# Reading a minibinder interface on a STAS/SEC14 domain-containing protein

The surface covered by this binder lies on a STAS/SEC14 domain-containing protein from Marinicauda. Its loops present aromatic rings, a proline and exposed backbone groups, while neighbouring helices add both acidic and basic side chains.

Target sequence: MATISAGTRIVPGPAAVEYQGATVDADPARGFVLMKLSAFRSDVRARDAFDFCMEVYEEQPDRRILLDMREAYWPLETAKLAQRFREHAGRVPRSRVAVLCHEPGHDVMVAHREANVAAGHTVLYTSDEAAALAFLEAP

Starting minibinder, 67 residues: MTKEEIREITKEKVREIVKKIKPEASDELIDELFDKIDGIVSKNYGDYRLSPEDYAEVVLEEIAEME

In silico complex, binder last:
């Protein structure tokens, strides 16, 4: 049996590309696209980073994403973030998305979940890395 | 240096950056926006770690939305 640790699967590898505080690793050996967001996300940077992520993501055959938001910081009001999340979620092809976050019940994370559920994505919000990976492995 | 001293130094740098780009913005407006942003940061994320340039970017975005 090939051994791949859970920690390696959630860490960007050498093929990862970074732009405007978003890191994307689309190595097909991973089995999903890894997207990791940096701590600072102004409105402009968030838009530019999202466009970058979509350029990479639309070329991928697998519609599975691990979105690591544990280091994401948004110095914007929650209502404005909710609007941005709805706009972005509607542009993503229907996907299975595991979102890593420290507090799934935080207002910002609830808004993010609501936007992605409304857009038709299959989602899990969790602080548990193993649960996130298991969710992405499900048929 | 205390957190308050660091905050005041950051605020002064933010004012300088913003004034170079938007010289018509008053010091009072810039400081008010900085305090609002710092409040959001503190409430949601604890002690801030943003650079003066990062804070200034958000202040400038807020000013642009007032127009």
């Amino acid at each position: 049996m090939a051994t791949i640790s859970a920690g390696t699967r959630i860490v960007p590898g050498p093929a990862a590309v970074e732009y405007q505080g978003a890191t994307v690793d689309a190595d097909p050996a991973r089995g999903f696209v890894l997207m990791k967001l940096s701590a600072f996300r102004s409105d402009v940077r968030a838009r530019d980073a999202f466009d970058f992520c979509m350029e990479v993501y639309e070329e991928q055959p697998d519609r599975r994403i691990l979105l690591d938001m544990r280091e994401a910081y948004w110095p914007l009001e929650t209502a404005k973030l909710a609007q941005r999340f709805r706009e972005h979620a509607g542009r993503v092809p229907r996907s299975r998305v595991a979102v890593l976050c420290h507090e799934p019940g935080h207002d910002v994370m609830v808004a993010h979940r609501e936007a992605n559920v409304a857009a038709g994505h299959t989602v899990l919000y969790t602080s548990d890395e193993a649960a996130a990976l298991a969710f992405l492995e499900a048929p | 240096m205390t957190k308050e001293e660091i905050r005041e130094i950051t605020k002064e740098k933010v004012r300088e950056i913003v004034k170079k780009i938007k010289p018509e913005a008053s010091d009072e407006l810039i400081d008010e926006l900085f305090d609002k942003i710092d409040g959001i940061v503190s409430k949601n994320y604890g002690d801030y770690r943003l650079s003066p340039e990062d804070y200034a970017e958000v202040v400038l975005e807020e000013i642009a939305e007032m127009e």

Every structure and binding outcome described here is computed rather than measured.

At the start, binder helix 2 lies against the target loop running from Tyr73 to Glu77. The following binder loop and helix 3 cover target Phe40, and helix 3 also reaches target Ser42 through Arg45, Pro75 and Lys80. Each candidate carries substitutions in the binder and is compared with the parent, the best design so far. It replaces the parent only if predicted binding is stronger.

## Glu61His + Glu65His

What happens when two glutamates on helix 3 become histidines?

Prediction: Binding is expected to be weaker. Binder Glu61 hydrogen-bonds to target Ser42 and the backbone of Asp43 and Val44, while binder Glu65 forms a salt bridge with target Lys80. The candidate cannot be placed reliably on the target. Losing either carboxylate could contribute.

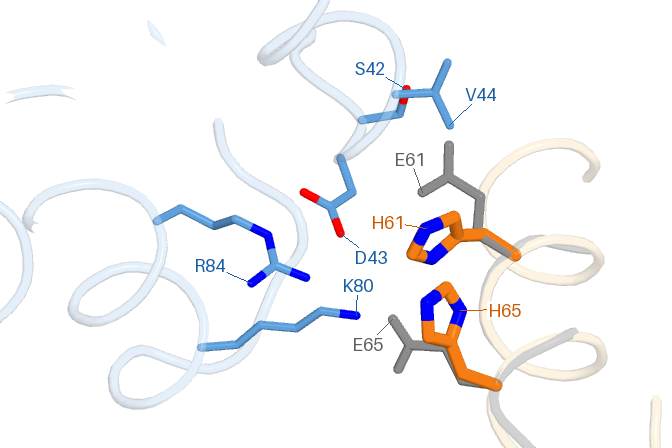
Glu61His + Glu65His overlaid on the parent's pose, with old side chains gray, new ones orange, and target Ser42, Asp43, Val44, Lys80 and Arg84 blue. Here and below, any dashes link polar atoms that lie close in one sampled model; only those that persist from model to model count as bonds in the text.

## Asp54Trp + Glu61Thr

How does helix 3 fare with a bulky tryptophan and a short threonine in place of two acids?

Prediction: Modelled binding weakens, and the binder's placement is uncertain. In the parent, Asp54 rests against target Phe40 and pairs with target Arg45. That charge disappears together with the carboxylate of binder Glu61, so their effects cannot be separated.

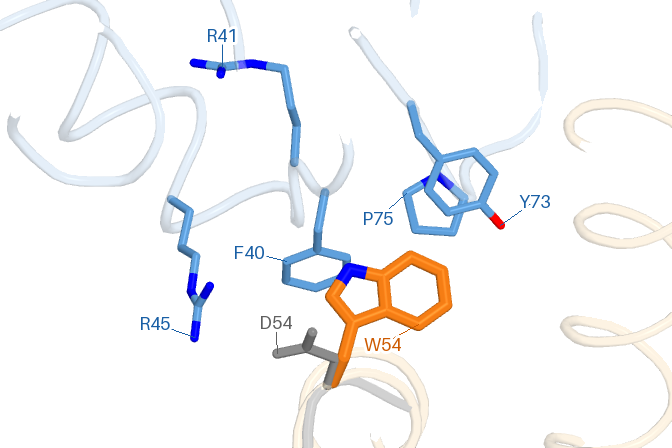
Asp54Trp overlaid on the parent's pose, near target Phe40, Arg45, Tyr73 and Pro75.

## Glu61Lys

What does reversing the charge at position 61 alone do?

Prediction: It weakens predicted binding, leaving no dependable model of the complex. Glutamate can accept hydrogen bonds from target Ser42 and the backbone at Asp43 and Val44. Lysine's charged amine can only donate them, which suggests that this site needs an acceptor.

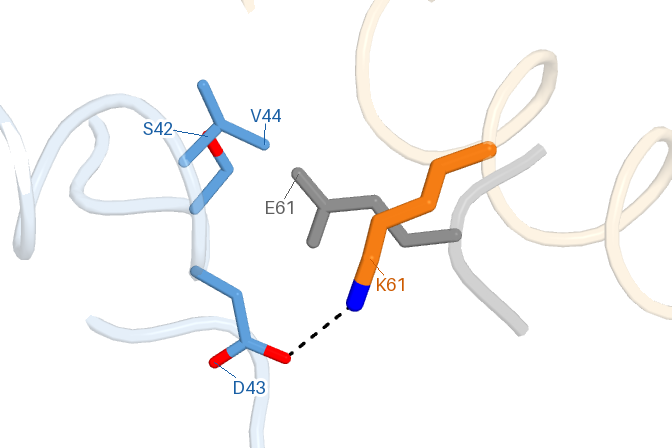
Glu61Lys beside target Ser42, Asp43 and Val44.

## Glu65Phe

Does an aromatic ring near the end of helix 3 change anything?

Prediction: Computed binding is about the same, so Glu65 stays. The glutamate pairs with target Lys80 but also sits near the like charge of target Asp43. Phenylalanine makes no consistent contact, and losing an attraction along with a repulsion may roughly balance out.

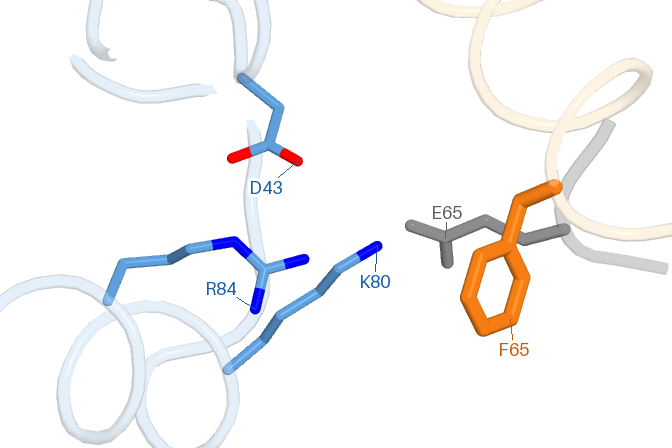
Glu65Phe with target Asp43, Lys80 and Arg84.

## Glu57Asp + Glu61Trp

What if one helix 3 glutamate is shortened and another becomes tryptophan?

Prediction: The pair gives weaker predicted binding. Binder Glu57 lies against target Phe40, hydrogen-bonds to target Ser42 and forms a salt bridge with target Arg45. Aspartate may fall short of these partners, and tryptophan lacks the acceptor oxygens of Glu61, but no reliable structure emerges to test either idea.

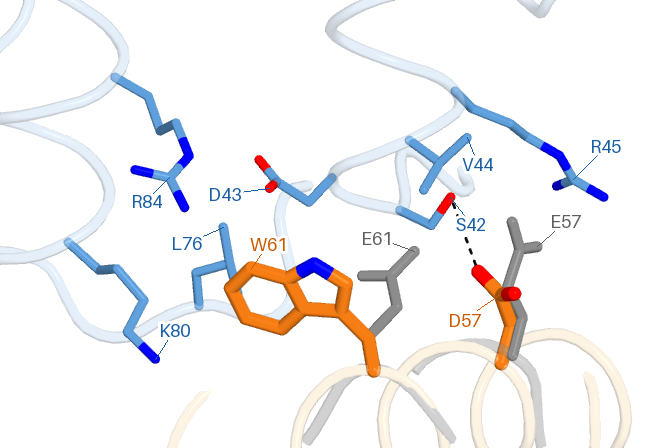
Glu57Asp + Glu61Trp with target residues including Ser42, Asp43, Val44 and Arg45.

## Tyr45Trp

How does a larger aromatic side chain on helix 2 fare?

Prediction: Predicted binding is stronger, and this candidate becomes the parent. Where tyrosine touches only target Tyr73, tryptophan also meets target Trp74, His106 and Val108 and hydrogen-bonds to the Trp74 backbone. A ring that both packs and donates this bond plausibly seats the helix better. Elsewhere, binder Glu57 now rests against target Arg45, and binder Glu65 gains a salt bridge with target Arg84.

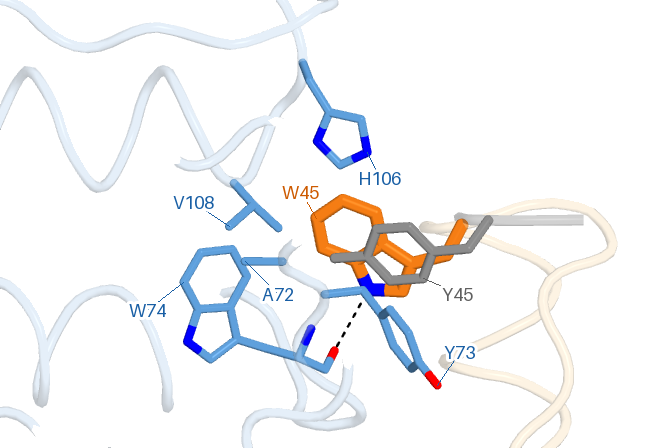
Tyr45Trp among target Ala72, Tyr73, Trp74, His106 and Val108.

## Asn44Ser

What follows from a smaller polar residue at the neighbouring helix 2 position?

Prediction: Far weaker binding is predicted, with no settled placement. Binder Asn44 packs against target His106 and hydrogen-bonds to it through the backbone. Serine keeps the same backbone groups, so the loss may reflect reduced side-chain packing or altered local geometry.

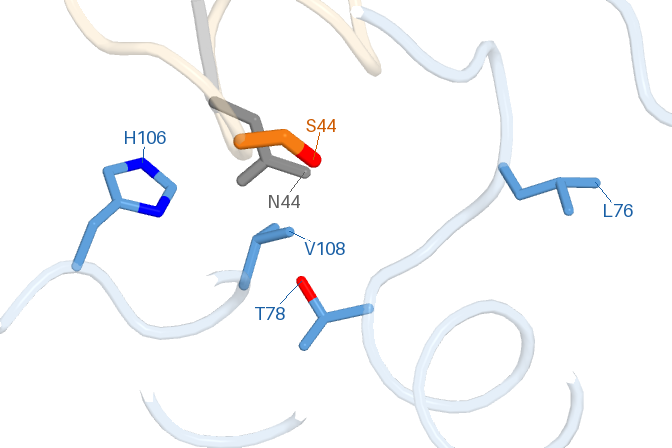
Asn44Ser near target Leu76, Thr78, His106 and Val108.

## Val41Ile + Glu61Arg

How does an extra carbon on helix 2 combine with a positive charge on helix 3?

Prediction: Modelled binding becomes far weaker, and the complex is uncertain. Binder Val41 sits against target Pro75, where isoleucine might crowd. Arginine, like lysine, cannot replace Glu61 as an acceptor beside target Ser42, Asp43 and Val44. The cost of Val41Ile alone remains unknown.

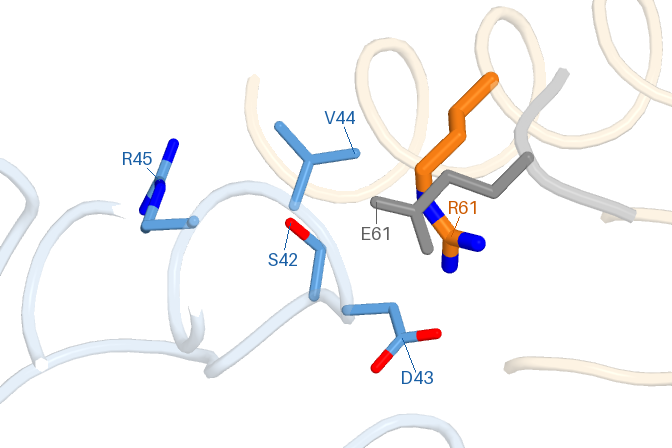
Glu61Arg beside target Ser42, Asp43, Val44 and Arg45.

## Val58Ile

Does a single added carbon in the middle of helix 3 matter?

Prediction: Yes, computed binding is far weaker. Binder Val58 fits against target Phe40 and Pro75, whereas the isoleucine candidate finds no convincing position on the target. The space is probably too tight for even this conservative substitution.

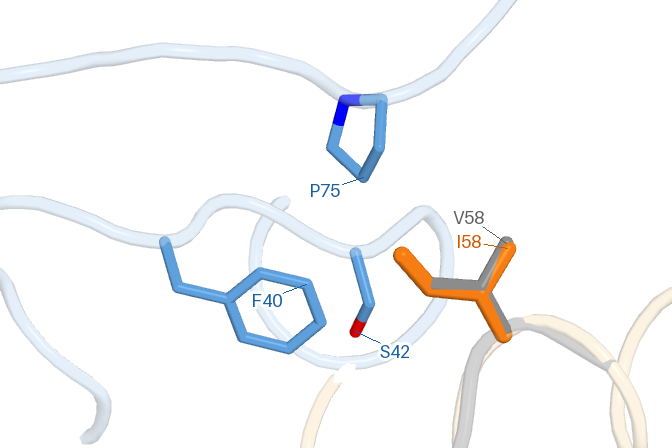
Val58Ile overlaid on the parent's pose, with target Phe40, Ser42 and Pro75.

## Ile40Trp

What happens when a branched side chain on helix 2 becomes a broad ring?

Prediction: Predicted binding weakens greatly. Binder Ile40 lies along target Pro75, Leu76 and Glu77. With tryptophan, no trustworthy arrangement appears, perhaps because its bulk holds the helix away from this loop.

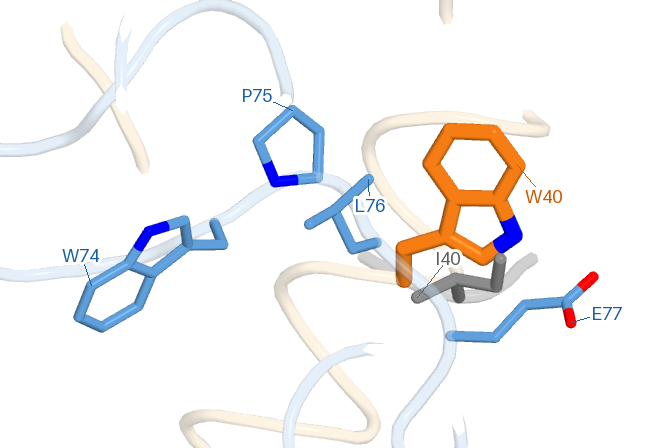
Ile40Trp beside target Trp74, Pro75, Leu76 and Glu77.

## Leu50Met

How does methionine compare with leucine in the loop between helices 2 and 3?

Prediction: Methionine gives stronger predicted binding and is carried forward. Both residues touch target Phe40, Tyr73 and Pro75, so the contacts alone do not explain the gain. A flexible, unbranched chain may follow these rings more closely. The gain comes even though binder Glu61 now lies near the like charge of target Asp43.

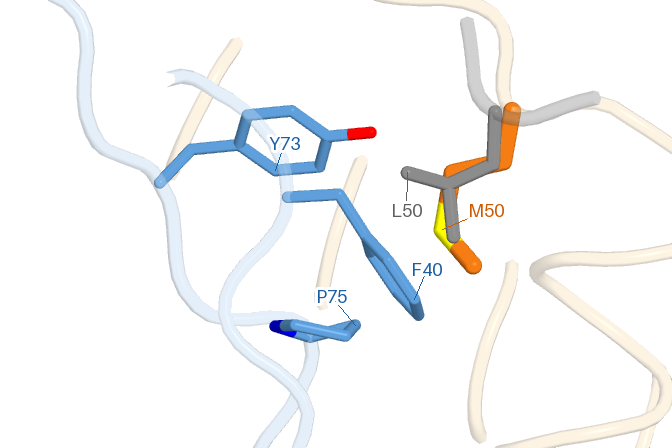
Leu50Met with target Phe40, Tyr73 and Pro75.

## Trp45Tyr

With Met50 in place, what does restoring tyrosine on helix 2 do?

Prediction: Expected binding is essentially unchanged, and the parent keeps Trp45. Tyrosine gives up target His106 and Val108 but, besides touching Tyr73, now retains the Trp74 packing and backbone hydrogen bond that it lacks in the starting design. These shared contacts may matter more than ring size.

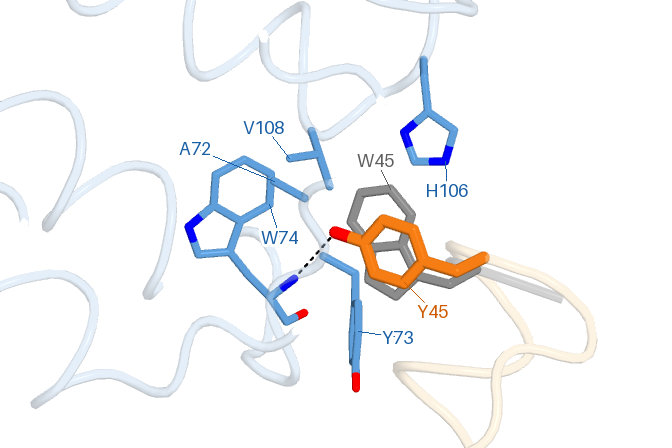
Trp45Tyr among target Ala72, Tyr73, Trp74, His106 and Val108.

## Trp45Ile

And what about an aliphatic side chain at the same position?

Prediction: Here predicted binding is far weaker, with no reliable docking. Isoleucine offers neither a flat ring to target Tyr73 and Trp74 nor a side-chain donor to the Trp74 backbone. Hydrophobicity alone appears insufficient.

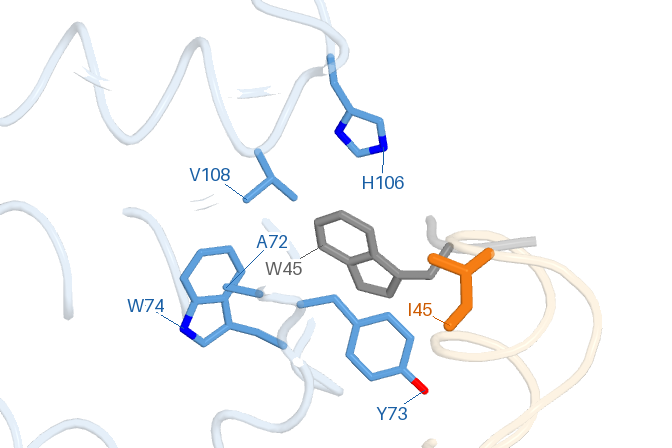
Trp45Ile with target Ala72, Tyr73, Trp74, His106 and Val108.

## Ile40Leu + Glu57Ala

What results from moving a side-chain branch on helix 2 and trimming an acid on helix 3?

Prediction: The result is far weaker computed binding and an uncertain complex. Leucine may fit differently along target Pro75, Leu76 and Glu77, while alanine cannot keep the glutamate's bonds to target Ser42 and Arg45. Either substitution, or both, could be responsible.

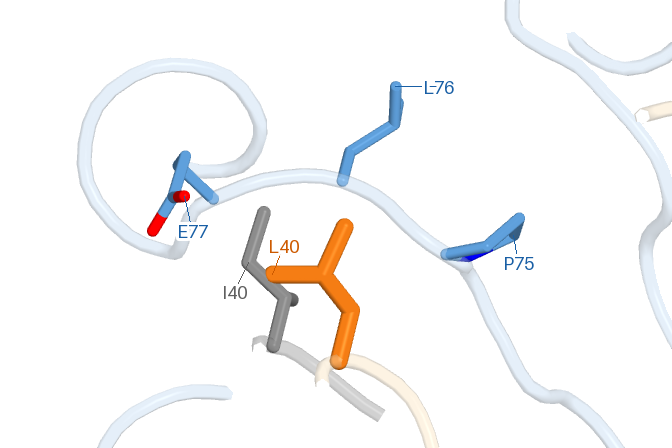
Ile40Leu beside target Pro75, Leu76 and Glu77.

## Glu62Lys

How does a charge reversal at position 62 of helix 3 play out?

Prediction: Binding is modelled as weaker. A salt bridge with target Lys80 gives way to neighbouring positive charges, a likely cause. Binder Lys36 also loses its packing against target Glu77, and binder Glu65 its bridge to target Arg84. A new hydrogen bond from binder Asn44 to target Thr78 and the separation of binder Glu61 from the charge of target Asp43 apparently do not compensate.

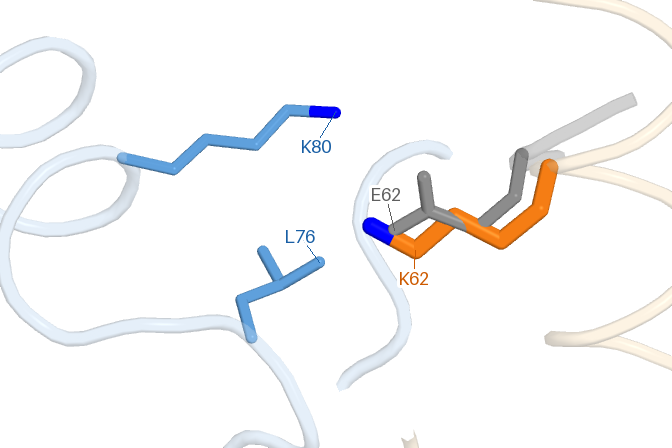
Glu62Lys near target Leu76 and Lys80.

## Trp45Lys + Glu57Ser

What if helix 2 takes a lysine while helix 3 takes a serine?

Prediction: Much weaker binding is expected, and the binder has no well-defined position. Lysine removes the ring that meets target Tyr73, Trp74, His106 and Val108. Serine removes the charge that pairs with target Arg45. Both losses plausibly matter, though their shares are unknown.

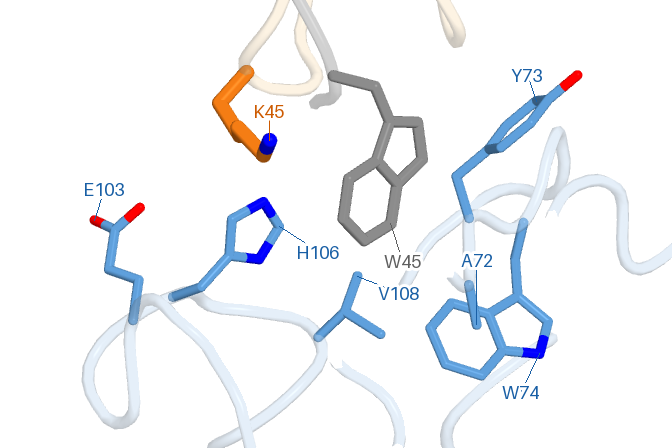
Trp45Lys overlaid on the parent's pose, near target Tyr73, Trp74, Glu103, His106 and Val108.

## Asp54Gln

How does a longer, neutral amide compare with aspartate early in helix 3?

Prediction: Predicted binding grows stronger, and Gln54 joins the parent. Both side chains rest against target Phe40. By this stage Asp54 no longer has its original salt bridge with target Arg45, so its charge may be dispensable. Binder Glu61 also ceases to sit near the charge of target Asp43, but the contacts give no firm explanation.

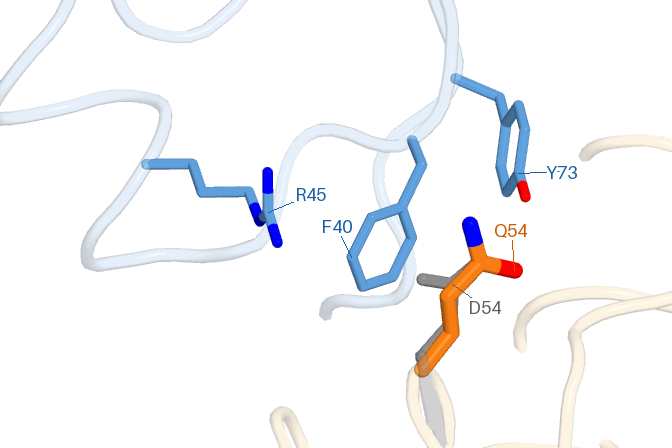
Asp54Gln with target Phe40, Arg45 and Tyr73.

## Val14Thr + Arg49Lys

What comes of a polar residue in helix 1 together with a different basic residue in the loop after helix 2?

Prediction: Together they strengthen modelled binding, and both are kept. Binder Lys49 packs against target Tyr73 and makes a backbone hydrogen bond to it, where arginine has no lasting contact. Position 14 makes no stable target contact in either form. This points toward Lys49, although neither substitution is tested alone. Some packing is lost: binder Ile40 with target Pro75, binder Tyr48 with target Tyr73, and binder Glu57 with target Ser42.

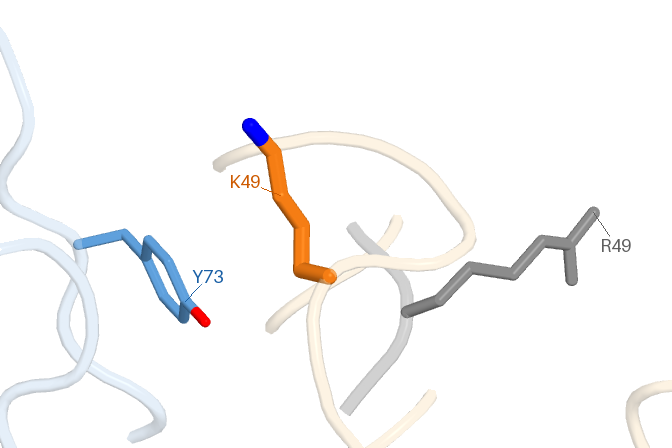
Arg49Lys beside target Tyr73.

## Glu57Trp

What does tryptophan do at position 57 of helix 3?

Prediction: It makes predicted binding far weaker. Tryptophan still touches target Phe40 and hydrogen-bonds to target Ser42, and binder Ile40 regains target Pro75. However, both the packing and the salt bridge with target Arg45 vanish, suggesting that this pairing is a major part of the glutamate's contribution.

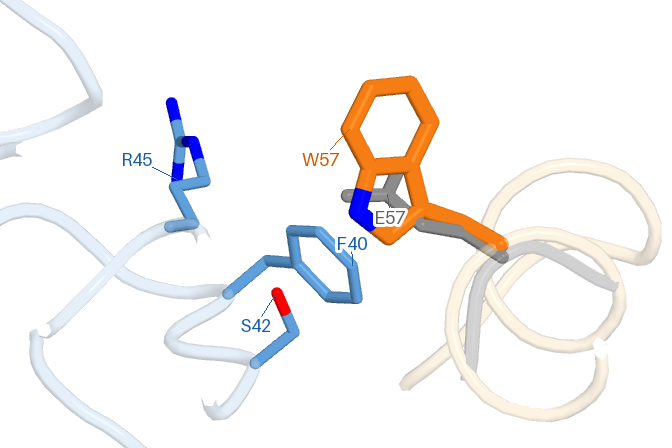
Glu57Trp with target Phe40, Ser42 and Arg45.

## Val14Thr + Tyr45Trp + Arg49Lys + Leu50Met + Asp54Gln

The best design overall carries these five substitutions. Its predicted binding is far stronger than that of the starting design, and its interface is modelled with confidence.

Final sequence: MTKEEIREITKEKTREIVKKIKPEASDELIDELFDKIDGIVSKNWGDYKMSPEQYAEVVLEEIAEME

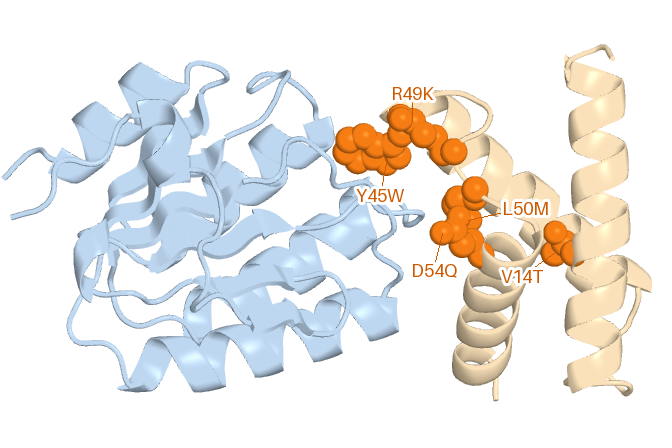
The whole final complex, with the target pale blue, the binder pale orange and side chains that differ from the start as orange spheres.

## What this target wants from a binder

Against the target's loops, the predictions favor closely fitted packing. Binder position 45 suits an aromatic hydrogen-bond donor, tryptophan or, in the Met50 background, tyrosine, that reaches the target Trp74 backbone. Methionine is preferred at 50, against target Phe40, Tyr73 and Pro75, and neutral glutamine at 54. Binder Ile40, Val41, Asn44 and Val58 complete this surface, along with Lys49, which is favored in combination with Thr14.

Along helix 3, the predictions favor glutamate at 57 to pair with target Arg45, and at 61 to accept hydrogen bonds from target Ser42 and the adjacent backbone. Glutamate also fares better than lysine at 62, although its bridge to target Lys80 is absent from the final model. Position 65 is more tolerant.

The substitutions to avoid, according to the predictions, are those that add bulk at binder positions 40 or 58, shorten 44, remove the ring at 45, or take the negative charge from 57, 61 or 62.